Side-chain preferences of a minibinder against Immunity protein 7

A tryptophan carried on a loop is the most distinctive residue of the site considered here on Immunity protein 7. Its broad indole ring lies among the helices of a 77-residue minibinder, whose variants form the ranked series below. The structures and the effects on binding are all inferred by computation, and none has been observed in an experiment.

The target sequence is: MSRKLFDGEVWVHYGQIYVESGGQHLDLQESFAGQRNGLLGAAERGGLFLITGLHTGEVGFTVELHEQAPPVDDTWEEIVEASYQPLGDVELVCWGGEGSWPLDLDGFEYRARYHAVRMDEANDLDTRAADEPLVDRYLLQFWPAPPAPDRVLKQSSENAAYWHSTVGS

The starting binder sequence is: MDMEAVRKAVEFFSKLVDNAPPNIAAYIIYNSASGRLLMKYLYRKFGEEFPEKLRAVKSDKDIVKLMRESIREVKAQ

In silico complex, binder last:
Amino acid sequence: MSRKLFDGEVWVHYGQIYVESGGQHLDLQESFAGQRNGLLGAAERGGLFLITGLHTGEVGFTVELHEQAPPVDDTWEEIVEASYQPLGDVELVCWGGEGSWPLDLDGFEYRARYHAVRMDEANDLDTRAADEPLVDRYLLQFWPAPPAPDRVLKQSSENAAYWHSTVGS
Amino acid sequence: MDMEAVRKAVEFFSKLVDNAPPNIAAYIIYNSASGRLLMKYLYRKFGEEFPEKLRAVKSDKDIVKLMRESIREVKAQ
Repeated sequence: MSRKLFDGEVWVHYGQIYVESGGQHLDLQESFAGQRNGLLGAAERGGLFLITGLHTGEVGFTVELHEQAPPVDDTWEEIVEASYQPLGDVELVCWGGEGSWPLDLDGFEYRARYHAVRMDEANDLDTRAADEPLVDRYLLQFWPAPPAPDRVLKQSSENAAYWHSTVGS
Repeated sequence: MDMEAVRKAVEFFSKLVDNAPPNIAAYIIYNSASGRLLMKYLYRKFGEEFPEKLRAVKSDKDIVKLMRESIREVKAQ
């Protein structure tokens, strides 16, 4: 069984959006410390720091809750995973408070799988006006799972390769 | 909201926007936890007009200018 916790367009600034719990404020360097992937920063407890290709404007964003690991959908260009445990009420949150949406997640330990398409196109565009077509899209899936190291399952774009290189060296 | 942390952020970013090159200041504003805290505080304080100002930011100079102006308003109150 799965259900959508969020589905829509979200504003990003500086290529960033977050999942937060318990009133956190995530830091870029701390969120990616000790990780192998550079798109889904889970190193700070209770938060996910999410990288997008678009610098400024709205991106497509879907959040799903699953009872167990869904099949990996190889139609996505980028796929990464990390462990996540909420510290309180969970929200999908824009950088400067432009928007926030509650996510119906309990206090379980989760696996999070973050997917992206068209990051390179969005990065080249840089800024998307409201009347322009949507470019990049993201899918974030959660399911209960014991903690495990983060992983890069798929990497296709140059933009994602850049971000992975900033944490892996 | 932790108002002592907000006060510290106001002081830090006030100095940053006055003294650092725009590209360095913007990087710190966007990527630090204290930058996020301060922007959330500014959003709550200035209400509906603030999101429109954020959406109009297109460059490092724009976010630095917005931060500088917002801090000046906070300090004037």

In the starting complex this tryptophan, target W95, is surrounded by binder residues I29, Y30, R36, M39, L54 and I63. Binder R36 and K40 form salt bridges with target E20, binder N31 meets target Y14, Q16 and L28, and binder R55 rests on target W11. Each design makes one mutation in the incumbent, meaning the best design so far, and is compared with it. The starting sequence is the first incumbent.

The first design carries R55D, in helix 4 of the binder, and its predicted affinity is far below that of the incumbent. The arginine lies against target W11, whereas the aspartate variant cannot be placed on the target with confidence. Aspartate both shortens the side chain and reverses its charge, so it plausibly forfeits the attraction between a long, cationic side chain and an aromatic ring. R55 is retained.

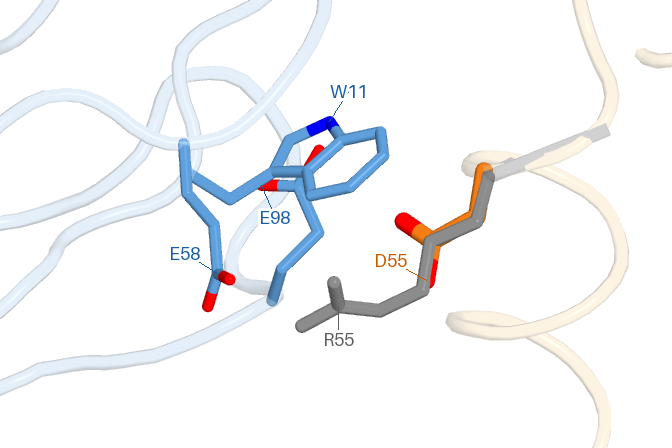
The binder mutation R55D, with the old side chain in gray, the new one in orange, and target residues W11, E58 and E98 in blue. Here and below, any dashes link polar atoms that lie close in one sampled model; some don't hold up in repeat predictions, and the text doesn't count them.

Carrying L54F, one position earlier in the same helix, the binder is predicted to be weaker than the incumbent. The leucine fits among target H13, W95, G96 and E98, and its backbone forms a hydrogen bond with H13. No reliable pose emerges for phenylalanine, so it is only an inference that the larger, rigid ring crowds this space. The leucine stays.

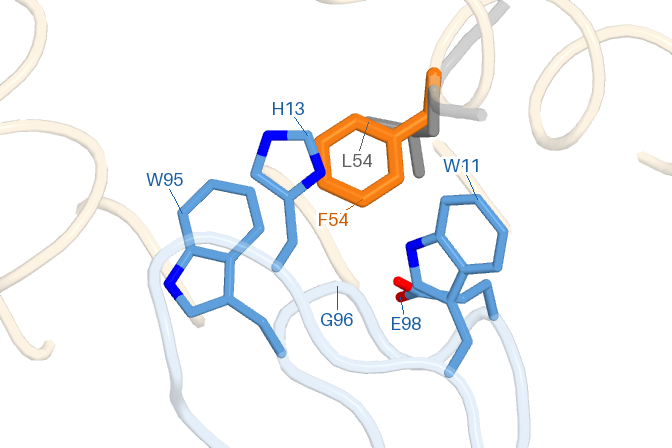
L54F with target residues W11, H13, W95, G96 and E98.

R55G greatly weakens predicted binding and is set aside. Glycine has no side chain to replace the arginine against target W11, and the arrangement of the complex becomes uncertain. Because no negative charge is introduced, losing the arginine may be costly in itself, although glycine could also loosen helix 4.

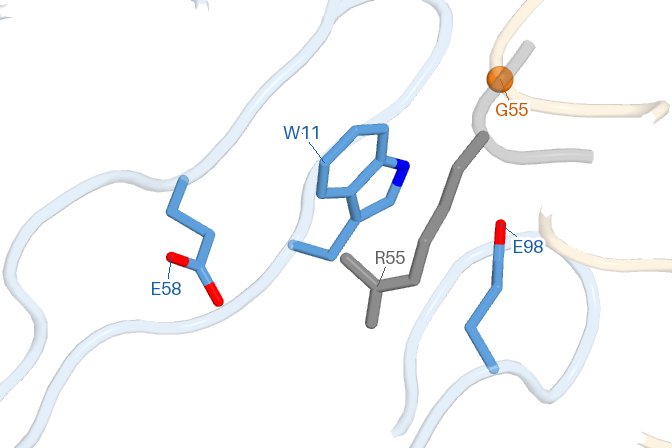
R55G with target residues W11, E58 and E98.

For S32T, in the loop between binder helices 2 and 3, the model expects binding to rise. Serine and threonine both merely graze target L26 and D27, so the local contacts do not explain the gain. Elsewhere, binder Y43 comes to lie against target E98, which may reflect a small adjustment of the whole interface. The S32T design becomes the incumbent.

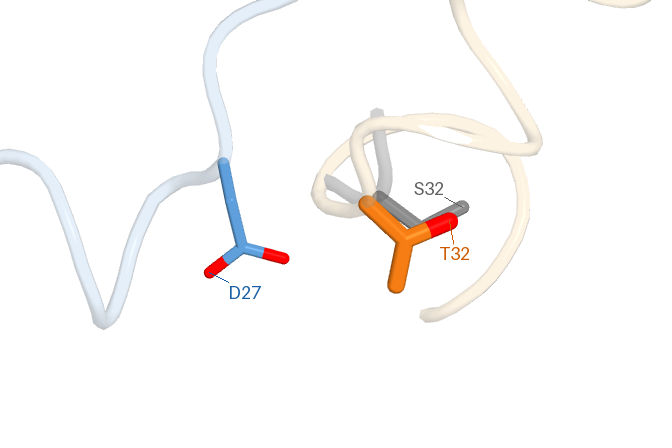
S32T beside target residue D27.

Variant N31L, altered at the end of helix 2, behaves in the model as a poorer binder. Leucine preserves the packing against target Y14 and L28 and the main-chain hydrogen bond with L28, and it also reaches target F49. The asparagine's hydrogen bond to target Q16 disappears, although the backbone of binder Y30 now bonds to that residue, and binder L54 parts from target E98. The cost may lie in how the shape of leucine is accommodated, and not simply in the missing amide. N31 is kept.

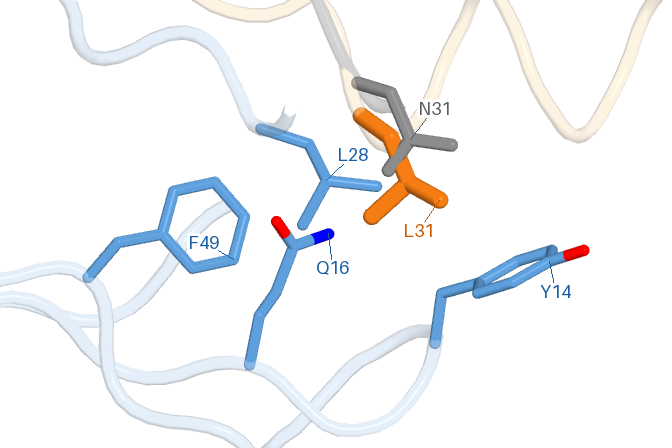
N31L among target residues Y14, Q16, L28 and F49.

The computed affinity of R55P marks a steep decline from the incumbent. The arginine that meets target W11 is gone, and no dependable bound structure is obtained. Proline lacks the reach and charge of arginine and, having no backbone amide hydrogen, probably disturbs helix 4 as well. The mutation is rejected.

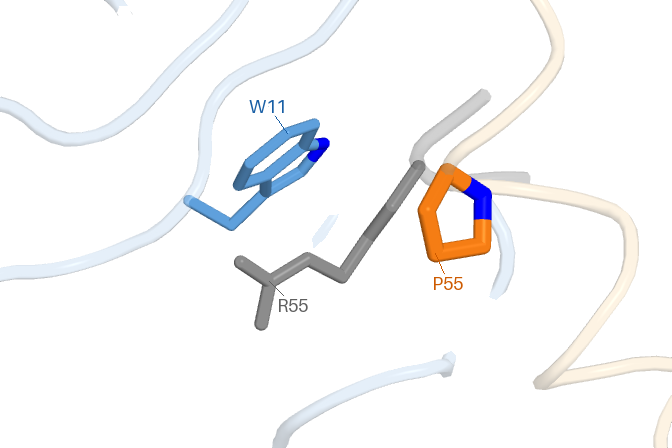
R55P beside target residue W11.

With P51A, also in helix 4, the binder is expected to be much stronger than the incumbent. The proline makes no persistent contact with the target, whereas alanine sits against target E98. Binder K40 gains a hydrogen bond to the backbone of target Q24 and a contact with G96, while binder Y30 and L54 lose their packing against target H13 and E98, respectively. Alanine favors helical structure, so a more regular helix may contribute alongside the new contact. This design, containing S32T and P51A, becomes the incumbent.

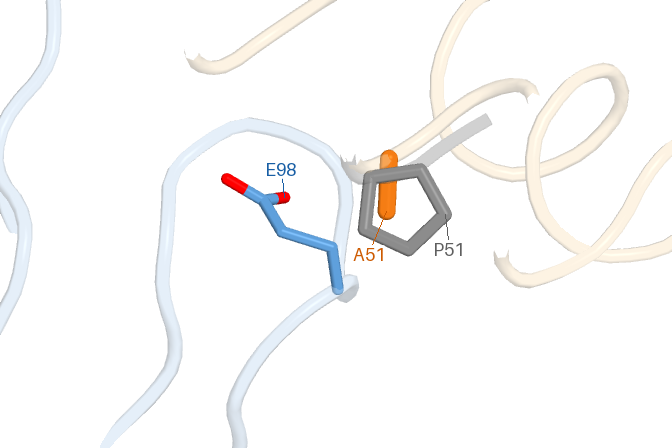
P51A beside target residue E98.

M39G, in helix 3, improves predicted binding. The methionine presses directly against target W95, while glycine only brushes W95 and G96. The surrounding packing changes, however: binder M67 replaces I63 against the tryptophan, binder Y30 regains target H13, and binder L54 regains target E98. Removing the side chain may give the target loop room to settle among the helices. M39G is carried forward with the two earlier mutations.

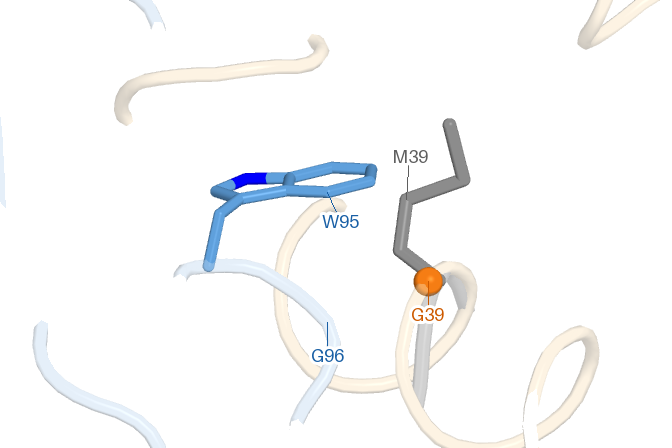
M39G with target residues W95 and G96.

For R55K, the model expects binding to hold. Lysine lies against target W11 just as arginine does. Set beside the aspartate, glycine and proline variants, this suggests that the position needs a long, positively charged side chain, but not the guanidinium group in particular. With no gain in prospect, the incumbent keeps R55.

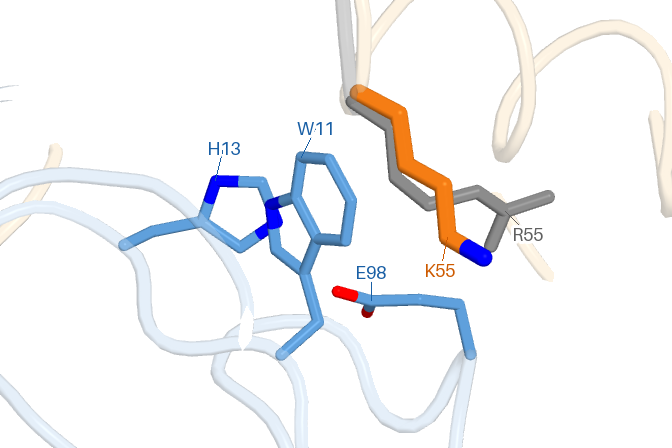
R55K with target residues W11, H13 and E98.

Variant I29V, in helix 2, is modelled as equivalent to the incumbent. Valine is one carbon smaller than isoleucine but is likewise branched and nonpolar, and it still reaches target W95. The extra carbon therefore seems to contribute little. The incumbent is unchanged.

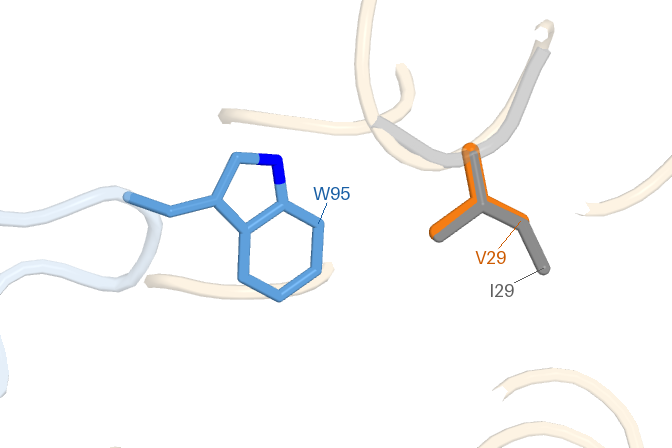
I29V beside target residue W95.

The predicted affinity of Y43F, in helix 3, shows no real departure from the incumbent. Both rings lie across target G97 and E98, which implies that the tyrosine hydroxyl has little part in this contact. The mutation is not carried forward.

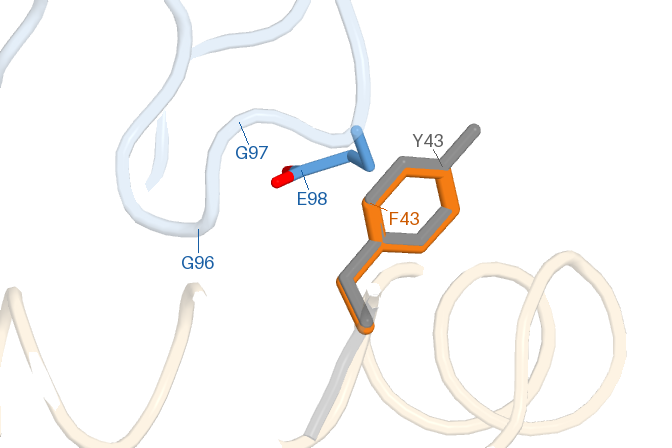
Y43F with target residues G96, G97 and E98.

Carrying G39N, the binder is predicted to be far weaker than the incumbent. Where glycine scarcely meets the target loop, asparagine bears directly on W95. Binder I63 returns to the tryptophan and M67 leaves it, as in the designs with methionine at position 39, and a new hydrogen bond from binder R36 to the backbone of target C94 does not compensate. A side chain here probably obstructs the preferred seating of W95, and a polar amide may add the cost of being shielded from water. Glycine remains.

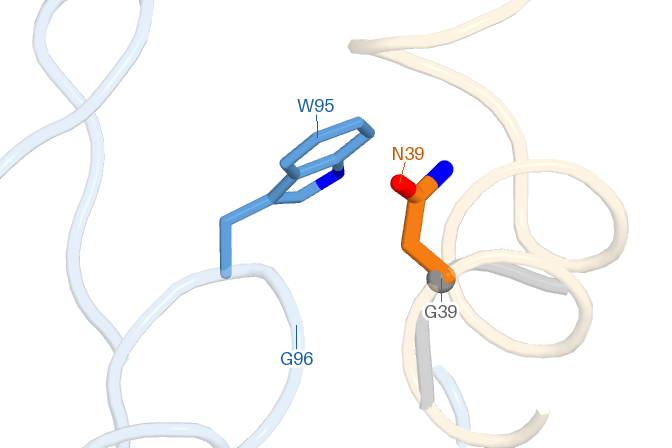
G39N with target residues W95 and G96.

N31I has no appreciable effect on computed binding. Isoleucine maintains the contacts with target Y14 and L28, including the main-chain hydrogen bond, but cannot make the side-chain bond to Q16. The backbone of binder Y30 exchanges its bond to target W95 for one to Q16, binder Y27 meets target Y14, and binder R36 bonds to the backbone of target C94. These adjustments may offset the missing amide, and the contrast with leucine suggests that side-chain shape matters here. The incumbent retains N31.

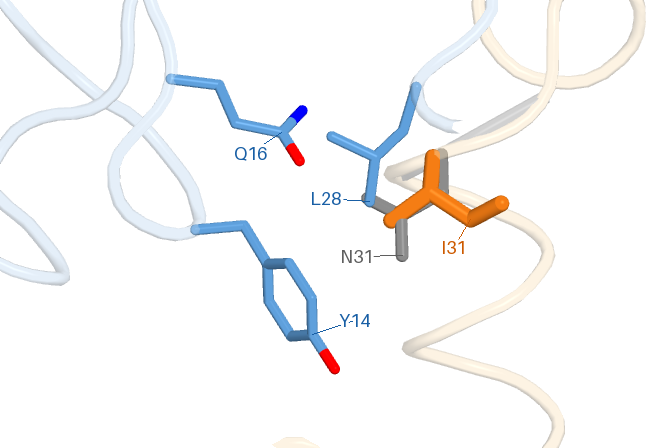
N31I among target residues Y14, Q16 and L28.

For R36W, in helix 3, binding is expected to fall. Arginine lies along target Y18, H25 and W95 while forming a salt bridge with E20 and a hydrogen bond to the W95 backbone. Tryptophan covers a wider surface, extending to target V93, G96 and G97, but makes neither polar interaction. Binder K40 also loses its salt bridge with E20, and binder Y30 loses its H13 contact and its bond to W95. The broader packing and a new salt bridge from binder R55 to target E98 apparently cannot replace this polar network, and R36 stays.

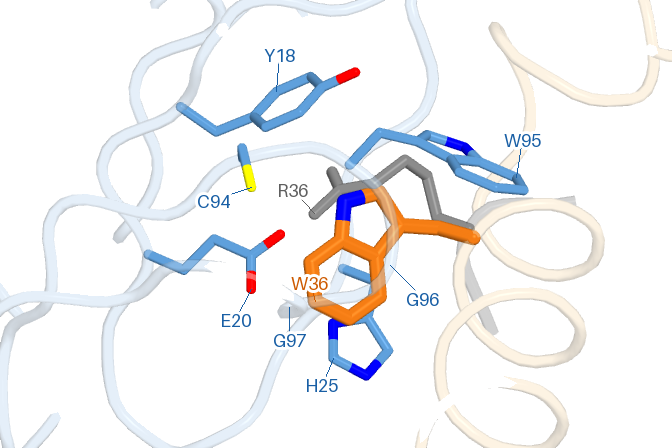
R36W among target residues Y18, E20, H25 and the segment from C94 to G97.

Variant T32S, which restores the original loop residue, behaves in the prediction much like the incumbent. Either side chain only skims target L26 and D27. The earlier advantage of threonine is thus not seen once A51 and G39 are present, and the contacts do not show why. T32 is left in place.

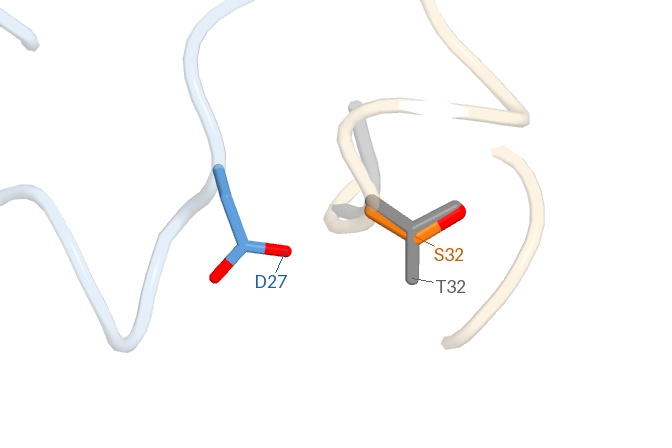
T32S beside target residue D27.

The modelled affinity of Y43N is about level with that of the incumbent. Asparagine gives up the tyrosine's contact with target G97 but still lies against E98. An aromatic ring therefore appears dispensable at this position, though replacing it brings no advantage, and Y43 is kept.

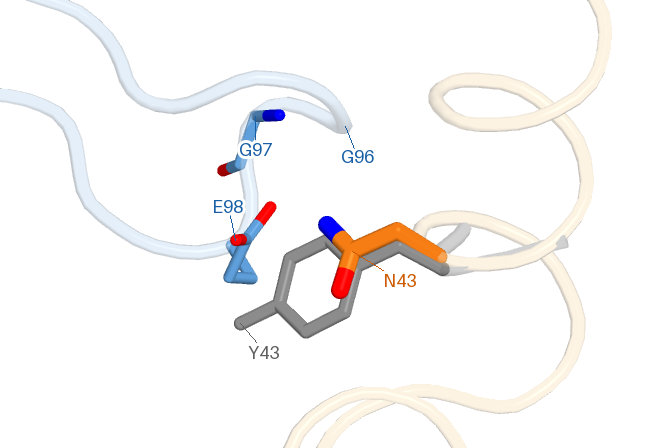
Y43N with target residues G96, G97 and E98.

With A33G, at the start of helix 3, the binder is predicted to be essentially no different from the incumbent. The methyl group's contact with target H25 is lost, while the backbone hydrogen bond to target D27 persists. That small patch of packing seems to matter little, and the incumbent stands.

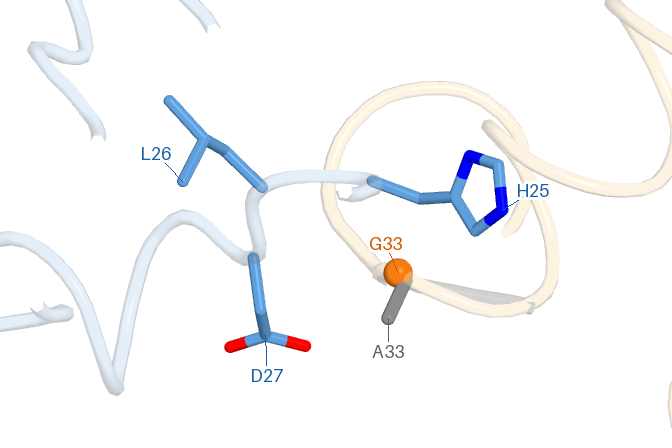
A33G with target residues H25, L26 and D27.

A33K leaves predicted binding about where it is. In place of the alanine's contacts, lysine forms a hydrogen bond to the backbone of target H25, lies along D27, and makes salt bridges with target E30 and E44. Such ion pairs may only just repay the cost of ordering a flexible side chain and stripping water from the charges. The mutation is not adopted.

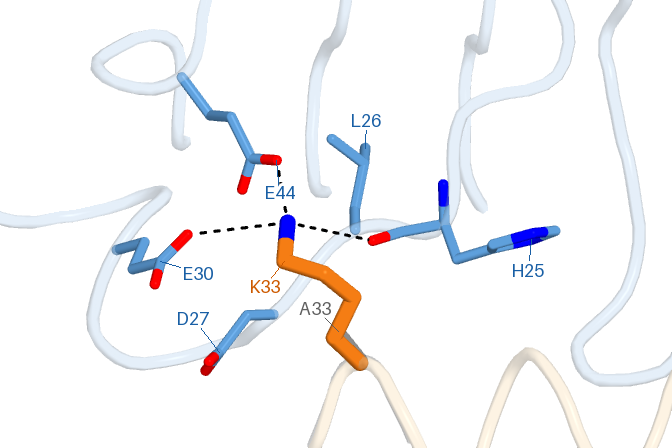
A33K with target residues H25, L26, D27, E30 and E44.

The best design overall combines S32T, P51A and M39G. Its predicted binding is far better than that of the starting design, and its interface is modelled with confidence.

Its sequence is: MDMEAVRKAVEFFSKLVDNAPPNIAAYIIYNTASGRLLGKYLYRKFGEEFAEKLRAVKSDKDIVKLMRESIREVKAQ

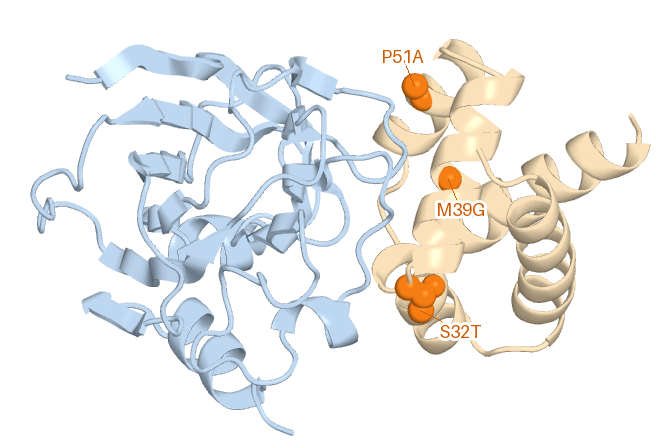
The whole final complex, with the target in pale blue, the binder in pale orange, and the side chains that differ from the start as orange spheres.

Taken together, the predictions favor a binder that surrounds target W95 without crowding it. Binder I29, Y30, L54 and M67 supply the largely nonpolar lining, with valine an acceptable alternative at position 29 and leucine preferred to phenylalanine at 54. Glycine is favored at position 39, where methionine is less suitable and asparagine much less so. Next to this lining, binder R36 and K40 pair with target E20, and trading the arginine for aromatic bulk is disfavored even though it touches more of the target. In helix 4, the predictions strongly prefer alanine to proline at position 51, against target E98, and call for arginine or lysine at 55, against target W11, where aspartate, glycine and proline are to be avoided.

At binder position 31, which meets target Y14 and L28, asparagine or isoleucine is favored over leucine. Positions 32, 33 and 43 tolerate the substitutions examined in the best design, and even added salt bridges from position 33 bring no expected gain. The modelled interface appears to depend chiefly on leaving room for the target's W95 and on placing long, basic side chains at its E20 and W11.